The binder covers a surface of β-strands and loops on a DUF1801 domain-containing protein from Leeuwenhoekiella, where aromatic and aliphatic side chains lie beside a cluster of lysines. The binder is an antibody Fv. Every structure and binding change here is a computational prediction, not an observation.

Target: MNTTEATNVSEYIAEFPEEVQEKMKLIRSLIKKAAPEATEGISYHMPAYKLNKKPLVYFGGFVNHIGFMPLR

Starting design: VH: QVQLQESGPGLVKPSETLSLTCTVSGFSISYYLWSWIRQPPGKGLEWIGYILNGRSISFHSPLKSRVTISVDTSKNQFSLKLSSVTAADTAVYYCAKIRLFLLGATNPEEEGAYWGQGTLVTVSS VL: DIQMTQSPSSLSASVGDRVTITCRASENIDYDLAWYQQKQGKAPKLLLYAADDLEDGVPSRFSGSGSGTDYTLTISSLQPEDFATYFCQHTGNDPLTFGQGTKLEIK

Here is the predicted structure of the unmutated complex.
Amino acid sequence: MNTTEATNVSEYIAEFPEEVQEKMKLIRSLIKKAAPEATEGISYHMPAYKLNKKPLVYFGGFVNHIGFMPLR
Amino acid sequence: QVQLQESGPGLVKPSETLSLTCTVSGFSISYYLWSWIRQPPGKGLEWIGYILNGRSISFHSPLKSRVTISVDTSKNQFSLKLSSVTAADTAVYYCAKIRLFLLGATNPEEEGAYWGQGTLVTVSS
Amino acid sequence: DIQMTQSPSSLSASVGDRVTITCRASENIDYDLAWYQQKQGKAPKLLLYAADDLEDGVPSRFSGSGSGTDYTLTISSLQPEDFATYFCQHTGNDPLTFGQGTKLEIK
């Protein structure tokens, strides 16, 4: 069980093993490419993205899994 | 259909531990934020805490030292323990799913918030 | 911690009235606010998230507005089923504090 104290997405990613970090960096890059105007931050203690000040998407590491889906 | 159901003893003695379980049906507990909220009779809502399976737990600061929230993915359940209870802990307790869209894990039609019906827990001698 | 203060604490209104309820956060919460409706004896129901986004299945007579510290829930034409208690809640970041509630009664 882990509670992250990260205040930004870079700090959040750094808390994971290197192979997970690489997957998270790819997810981060894909979100920025798909939604370049989205703002990046931390909500609910995980990476969060807002577009037009409204929640768009979250990603995070789970036990034995990370969430990934390209935005459209 | 998504359903949340609180279960546990409705009567707890002072100084003992209040223990509740929320059983989730309709989809997996692993990928969502799950919350406990309470409401003293005739009063407002008080957030207790939330958990994301495996990574994040957050608690309401005044209760933090007395609260444990846990997940049992094999039973699709999450639980609340509140230690050292007093009469002030008498309330209807709700479990809830927090509204959020988690990339790669959440179906869009399952993004919404869901609440259990609530269960009254009375702290009394 | 963030305090969420609702105004008014209660109000009476007639069917067809336009009703507004306000929620003031003790610091800037940047649209991280939800509105709930609770009918007596029932669990709360989410109406709006992100300050002004309507939850699926919620009638369009409910709307939200505001920014910074000051947010408003509006019911444009009150219906009999809208008599309930309404709560705002800070969301997204800790603490997830609820407002104290606003009881809406029939006049």

Numbering runs sequentially along each chain. Binder residues and edits are labelled VH or VL; other residues are the target's.

At the start, CDR-H3 pairs backbone to backbone with the strand carrying Tyr58. Both chains surround Tyr44, and VL aspartates meet Lys50 and Lys54. This is our first working design.

## Trial 1

With VH Leu33→Glu/Gly54→Thr/Leu102→Asn in place, predicted binding falls sharply. VH Leu33 normally rests on Tyr44, and VH Leu102 on Tyr58, Phe59 and Phe62. The variant has no reliable pose, but burying polar groups against these rings is plausibly costly.

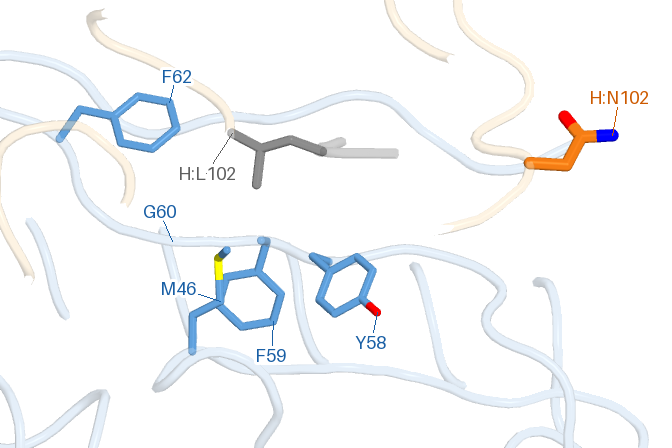
VH Leu102→Asn, overlaid on the earlier pose near Tyr58, Phe59 and Phe62, with the old side chain gray, the new orange and the target blue. The close-ups each come from a single predicted structure, whose polar contacts are dashed; the description keeps to bonds found in a majority of the models.

## Trial 2

With VH Tyr31→Arg/Leu100→Arg/VL Tyr31→Phe in place, the binder is predicted to badly underperform the working design. Its placement is uncertain. VH Leu100 ordinarily nestles among Tyr44, Met46 and Tyr58, an awkward home for a charge, though both tyrosine edits also alter interface residues.

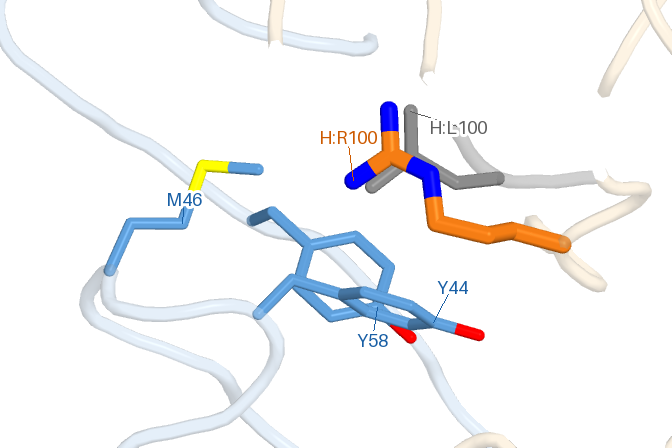
VH Leu100→Arg with Tyr44, Met46 and Tyr58.

## Trial 3

As for VH Ser56→Gly/Leu102→Pro/VL Tyr31→Asp/Asn93→Ser, predicted binding suffers greatly. No dependable complex emerges. Proline at VH 102 could distort the strand pairing on either side, and the VL ring lying against Lys53 is gone.

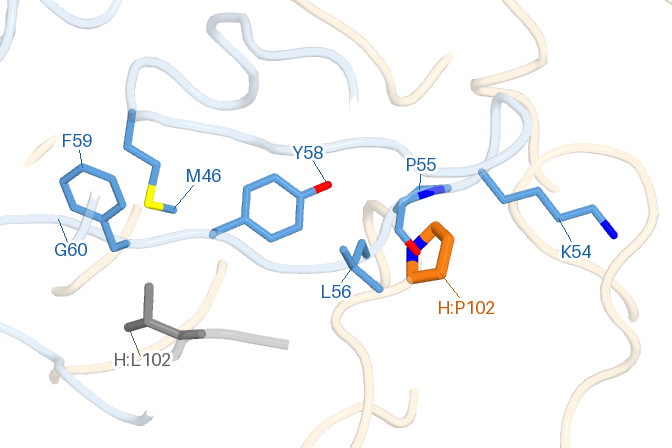
VH Leu102→Pro, overlaid on the earlier pose near Met46, Tyr58 and Phe59.

## Trial 4

The VH Leu33→Asn/Ser56→Pro/VL Tyr31→Gln/Ala50→Leu variant's predicted engagement fades markedly. Its pose is unresolved. Possible causes include a polar residue facing Tyr44 and extra bulk where VL Ala50 grazes Lys54 and Pro55.

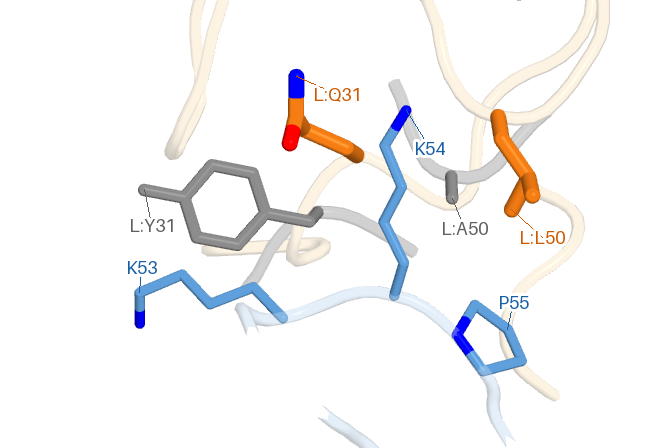
VL Ala50→Leu/Tyr31→Gln with Lys53, Lys54 and Pro55.

## Trial 5

The VH Tyr32→Glu/Phe101→Met/VL Asn93→Asp/Asp94→Glu substitutions enhance predicted affinity. VH Met101 preserves the packing on Val57 and the backbone bond to Tyr58, and VL Glu94 still bonds to His45. VH 32 has no steady contact before or after.

VL Asp93 now rests on Ser43 and hydrogen-bonds to the Tyr44 backbone, which the asparagine only brushed. A carboxylate is a good acceptor, so this may help, although no edit is isolated. VH Asn53 also gains a backbone bond with Val63, while VH Ile98 leaves Tyr44. The variant becomes the working design.

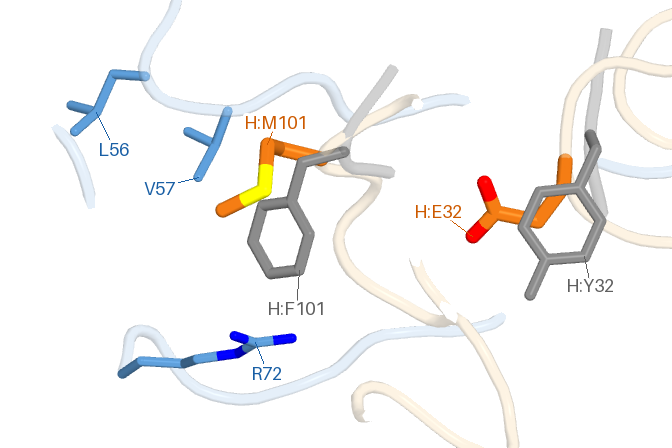
VH Phe101→Met/Tyr32→Glu with Leu56, Val57 and Arg72.

## Trial 6

For the VH Ile57→Met/Thr106→Leu/Ala113→Ser variant, the modelled interface binds about the same. None of these positions had a steady partner. Now VH Met57 reaches Met1 and Thr3, and VH Leu106 meets Met69. Extra contacts need not add strength, and the edits are not kept.

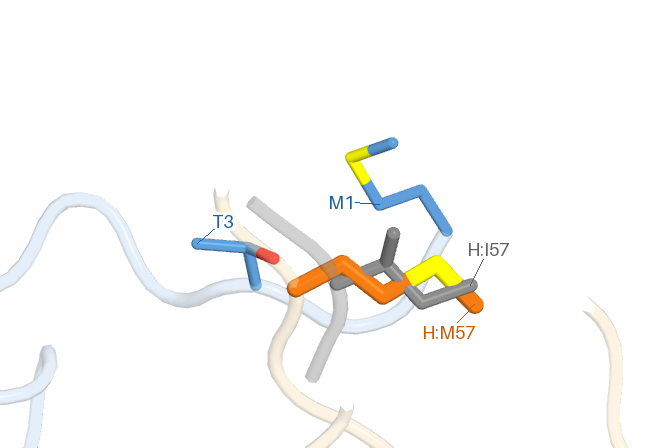
VH Ile57→Met with Met1 and Thr3.

## Trial 7

With VH Ser30→Asn/Gly104→Arg/VL Thr91→Ser in place, predicted binding falls. The VH positions lose their light touches on Phe62 and Val63 and on Gly67 to Met69, respectively, and the VH Asn53 bond with Val63 disappears. Glycine may permit a close approach or turn that larger residues cannot.

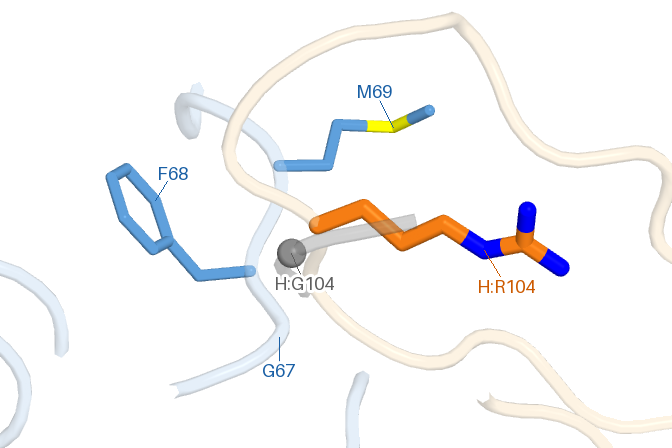
VH Gly104→Arg with Gly67, Phe68 and Met69.

## Trial 8

With VH Asn53→Tyr/Leu100→Gly/Glu109→Lys/VL Thr91→Asp in place, the binder is predicted to trail the working design by far. VH Gly100 has no side chain to fill the space among Tyr44, Met46 and Tyr58. VH Tyr53 only skims Phe62, forfeiting hydrogen bonds to Gly61 and Val63. New VL bonds to Tyr44 and Lys50 apparently cannot compensate.

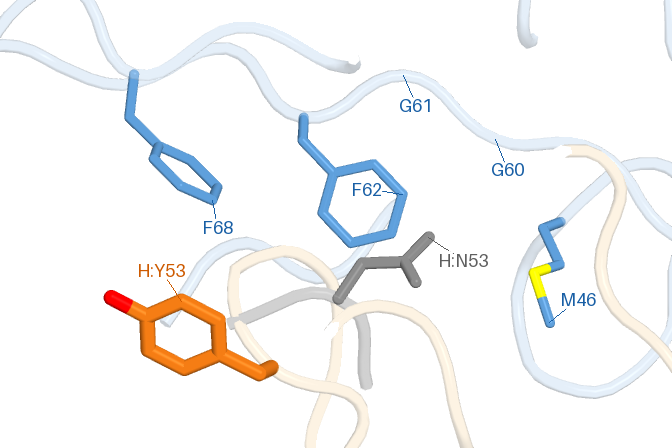
VH Asn53→Tyr with Met46, Gly61 and Phe62.

## Trial 9

As for VH Leu103→Arg/VL Tyr31→Ala/Leu96→Tyr, predicted binding suffers severely. The variant cannot be placed reliably. VH Leu103 normally reaches Ile31, Val57 and Leu71, a greasy recess ill suited to arginine. The VL edits also remove a ring beside Lys53 and Lys54 and may crowd Tyr44.

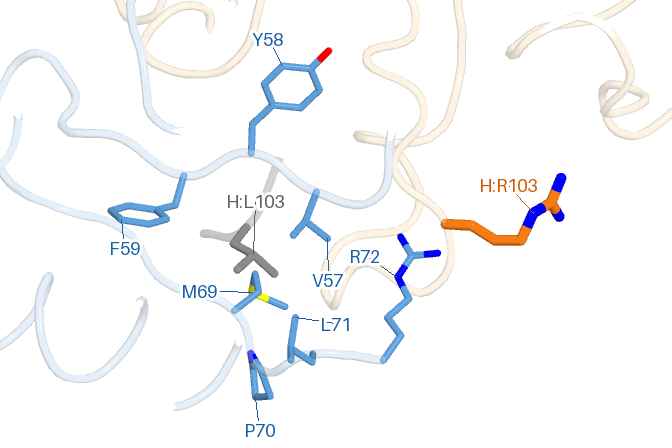
VH Leu103→Arg, overlaid on the earlier pose near Val57, Phe59 and Leu71.

## Trial 10

The VH Met101→Pro/Leu102→Pro/Thr106→Leu/Glu111→Gly variant's predicted engagement weakens greatly. Proline has no backbone NH to donate, and VH 101 loses its bond with Tyr58. VH Pro102 trades Met46, Tyr58 and Phe59 for Leu56 and Met69, while VH Leu103 leaves Ile31. The loop appears to slip out of position.

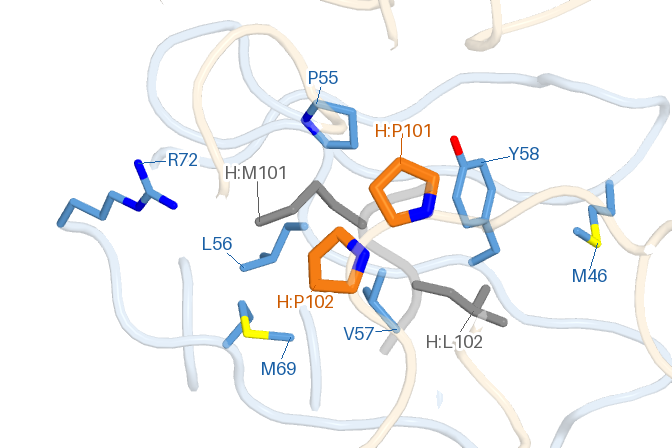
VH Met101→Pro/Leu102→Pro with Leu56, Val57 and Tyr58.

## Trial 11

The VL Tyr31→Asp/Asp93→Ser/Glu94→Pro substitutions sharply reduce predicted affinity. No trustworthy pose results. Aspartate near Lys53 and Lys54 looks complementary, but a ring can pack along lysine's hydrocarbon stem. The other edits remove carboxylates facing Tyr44 and His45, so the cause remains open.

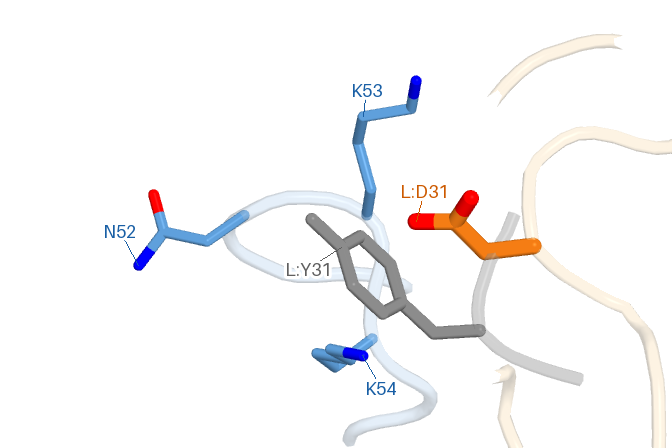
VL Tyr31→Asp with Asn52, Lys53 and Lys54.

## Trial 12

For the VH Gly104→Val/Ala105→Tyr/VL Asp30→Tyr variant, the modelled interface binds far worse. Both VH positions move from around Met69 toward Phe62, suggesting that bulk redirects the loop tip. VL Tyr30 makes a backbone bond to Lys50 but gives up a negative charge beside the lysines.

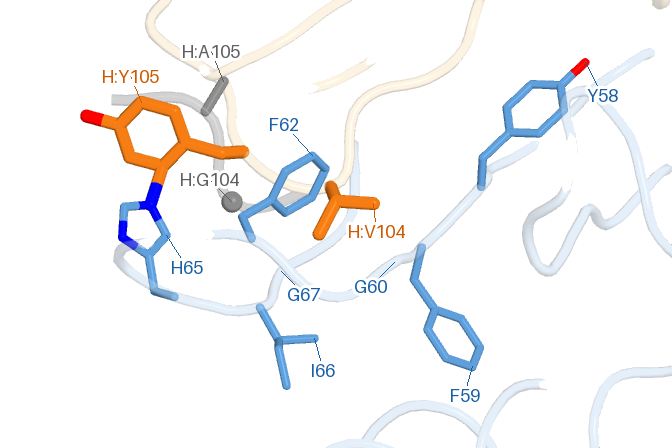
VH Gly104→Val/Ala105→Tyr near Phe59, Phe62 and Gly67, with the old binder overlaid on the new pose.

## Trial 13

With VH Tyr31→Leu/Tyr50→Asn/VL Ile29→Glu/Asp32→Ser in place, predicted binding drops steeply. Without their rings, VH 31 and VH 50 scarcely reach Phe62 and Tyr44. VL Ser32 loses the Lys50 salt bridge. VL Asp30 takes that bridge over, but this seemingly cannot offset the losses.

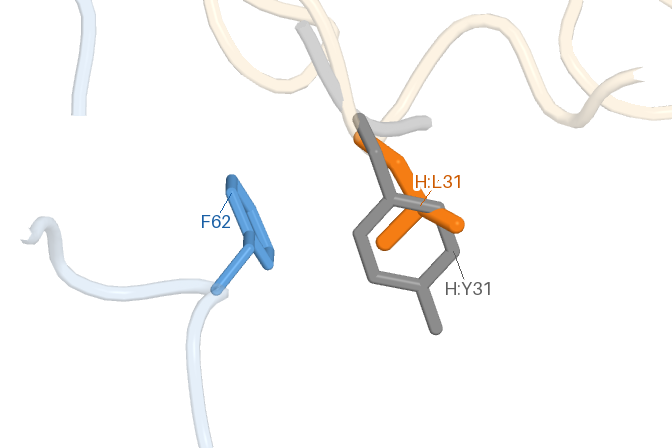
VH Tyr31→Leu with Phe62.

## Trial 14

With VH Tyr50→Trp/Leu52→Phe/Leu100→Asn/VL Gly92→Ala in place, the binder is predicted to fall far short of the working design. Its pose is unsettled. All these positions contact Tyr44, so three larger side chains may crowd that site, while asparagine at VH 100 removes hydrophobic packing.

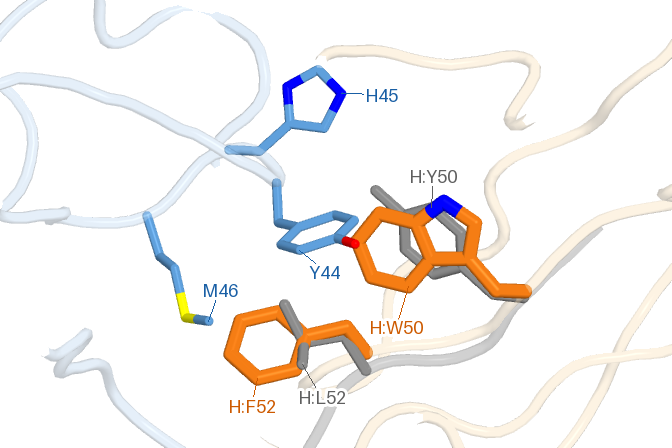
VH Tyr50→Trp/Leu52→Phe, overlaid on the earlier pose near Tyr44, His45 and Met46.

## Trial 15

As for VH Ile57→Met/Thr106→Leu/Glu111→Tyr, predicted binding improves. VH Met57 gains a backbone bond to Thr3, VH Arg55 settles against Asn2, and VH Leu103 shifts from Ile31 to Ile27.

Trial 6 had the same first two edits without benefit, so the difference lies in adding VH Tyr111 or retaining VH Ala113. Neither VH Tyr111 nor VH Leu106 steadily touches the target here, and contacts leave the gain unexplained. This becomes the working design.

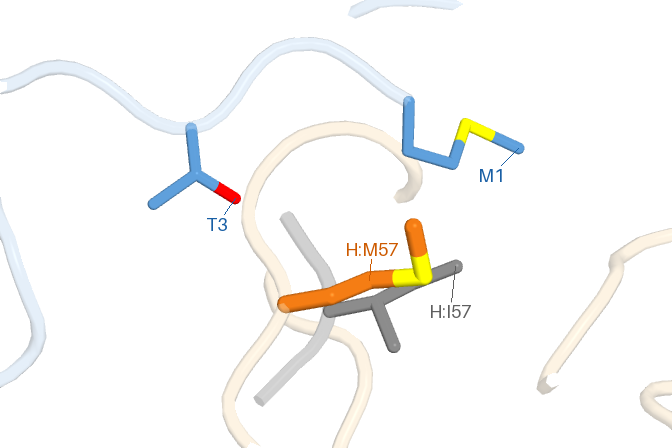
VH Ile57→Met with Met1 and Thr3.

## Trial 16

The VH Leu102→Met/VL Asp32→Ala/Gly92→Gln/Leu96→Val variant's predicted engagement fades sharply. No firm pose is found. Methionine is a mild change, but the VL edits remove the Lys50 salt bridge, shorten a side chain against Tyr44, and enlarge a glycine whose backbone bonds to Tyr44 and Tyr58.

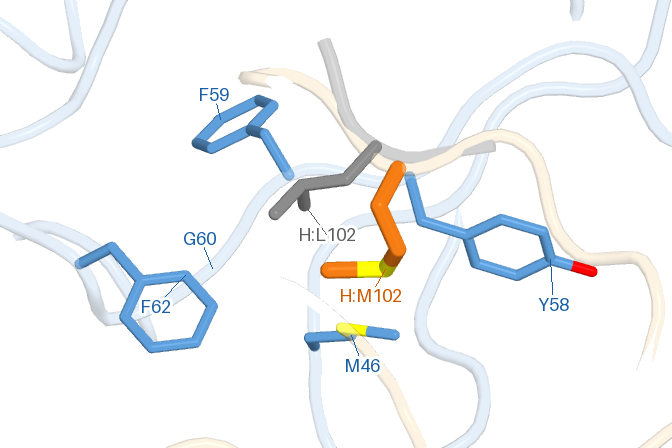
VH Leu102→Met with Met46, Tyr58 and Phe59.

## Trial 17

The VH Glu32→Tyr/Met57→Leu/Met101→Asp/VL Asp93→Asn substitutions reduce predicted affinity. VH Asp101 keeps the Tyr58 backbone bond and gains a salt bridge with Arg72, but stops packing on Val57. VH Leu57 loses Thr3, and VL Asn93 loses its bond to Tyr44. The new charge pair apparently does not repay these losses.

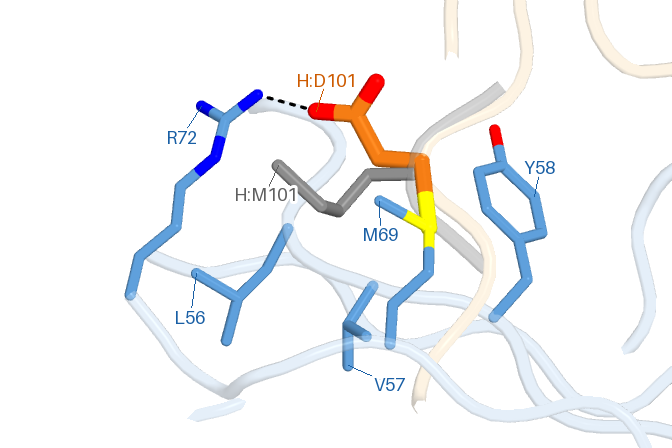
VH Met101→Asp with Val57, Tyr58 and Arg72.

## Trial 18

For the VH Asn53→Phe/Met101→Asp/VL Asp93→Asn variant, the modelled interface binds much worse. The last two edits again cost the Val57 packing and Tyr44 bond, now without the Arg72 bridge. VH Phe53 abandons Phe62 and Val63 for Met46 and Gly60. Together with trial 8, this suggests that a ring here disrupts the fit.

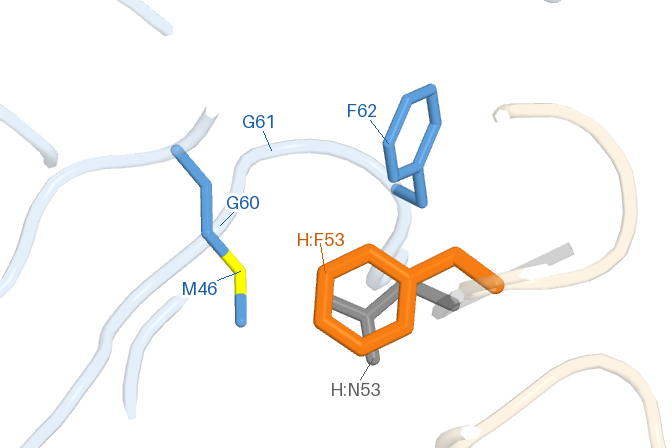
VH Asn53→Phe with Met46, Gly60 and Phe62.

## What the target wants

The best design comes from trial 15 and carries VH Tyr32→Glu/Ile57→Met/Phe101→Met/Thr106→Leu/Glu111→Tyr/VL Asn93→Asp/Asp94→Glu. It is predicted to bind far better than the start, with moderate confidence in its interface.

Final design: VH: QVQLQESGPGLVKPSETLSLTCTVSGFSISYELWSWIRQPPGKGLEWIGYILNGRSMSFHSPLKSRVTISVDTSKNQFSLKLSSVTAADTAVYYCAKIRLMLLGALNPEEYGAYWGQGTLVTVSS VL: DIQMTQSPSSLSASVGDRVTITCRASENIDYDLAWYQQKQGKAPKLLLYAADDLEDGVPSRFSGSGSGTDYTLTISSLQPEDFATYFCQHTGDEPLTFGQGTKLEIK

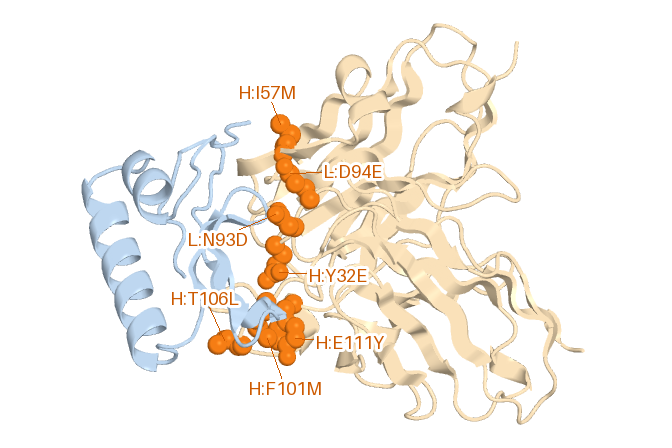
The whole final complex, with the target pale blue, the binder pale orange and the changed side chains as orange spheres.

Because edits always came in groups, preferences at single positions are inferences. The predictions favor a hydrophobic CDR-H3 paired with the Tyr58 backbone: leucine at VH 100, 102 and 103, methionine or phenylalanine at VH 101, and small residues at VH 104 and 105.

Around Tyr44, they favor VH Leu33, Tyr50 and Leu52 with VL Gly92 and Leu96, and acidic VL 93 and 94 toward Ser43 through His45. Phe62 and Val63 suit VH Tyr31 and a compact VH Asn53. The lysines suit VL Tyr31 alongside aspartates at VL 32, 52 and 53.

The predictions disfavor charge or proline in the hydrophobic run of CDR-H3, polar replacements at VH 33, rings at VH 53, extra bulk at VH 104 or VL 92, and giving up close packing for a salt bridge.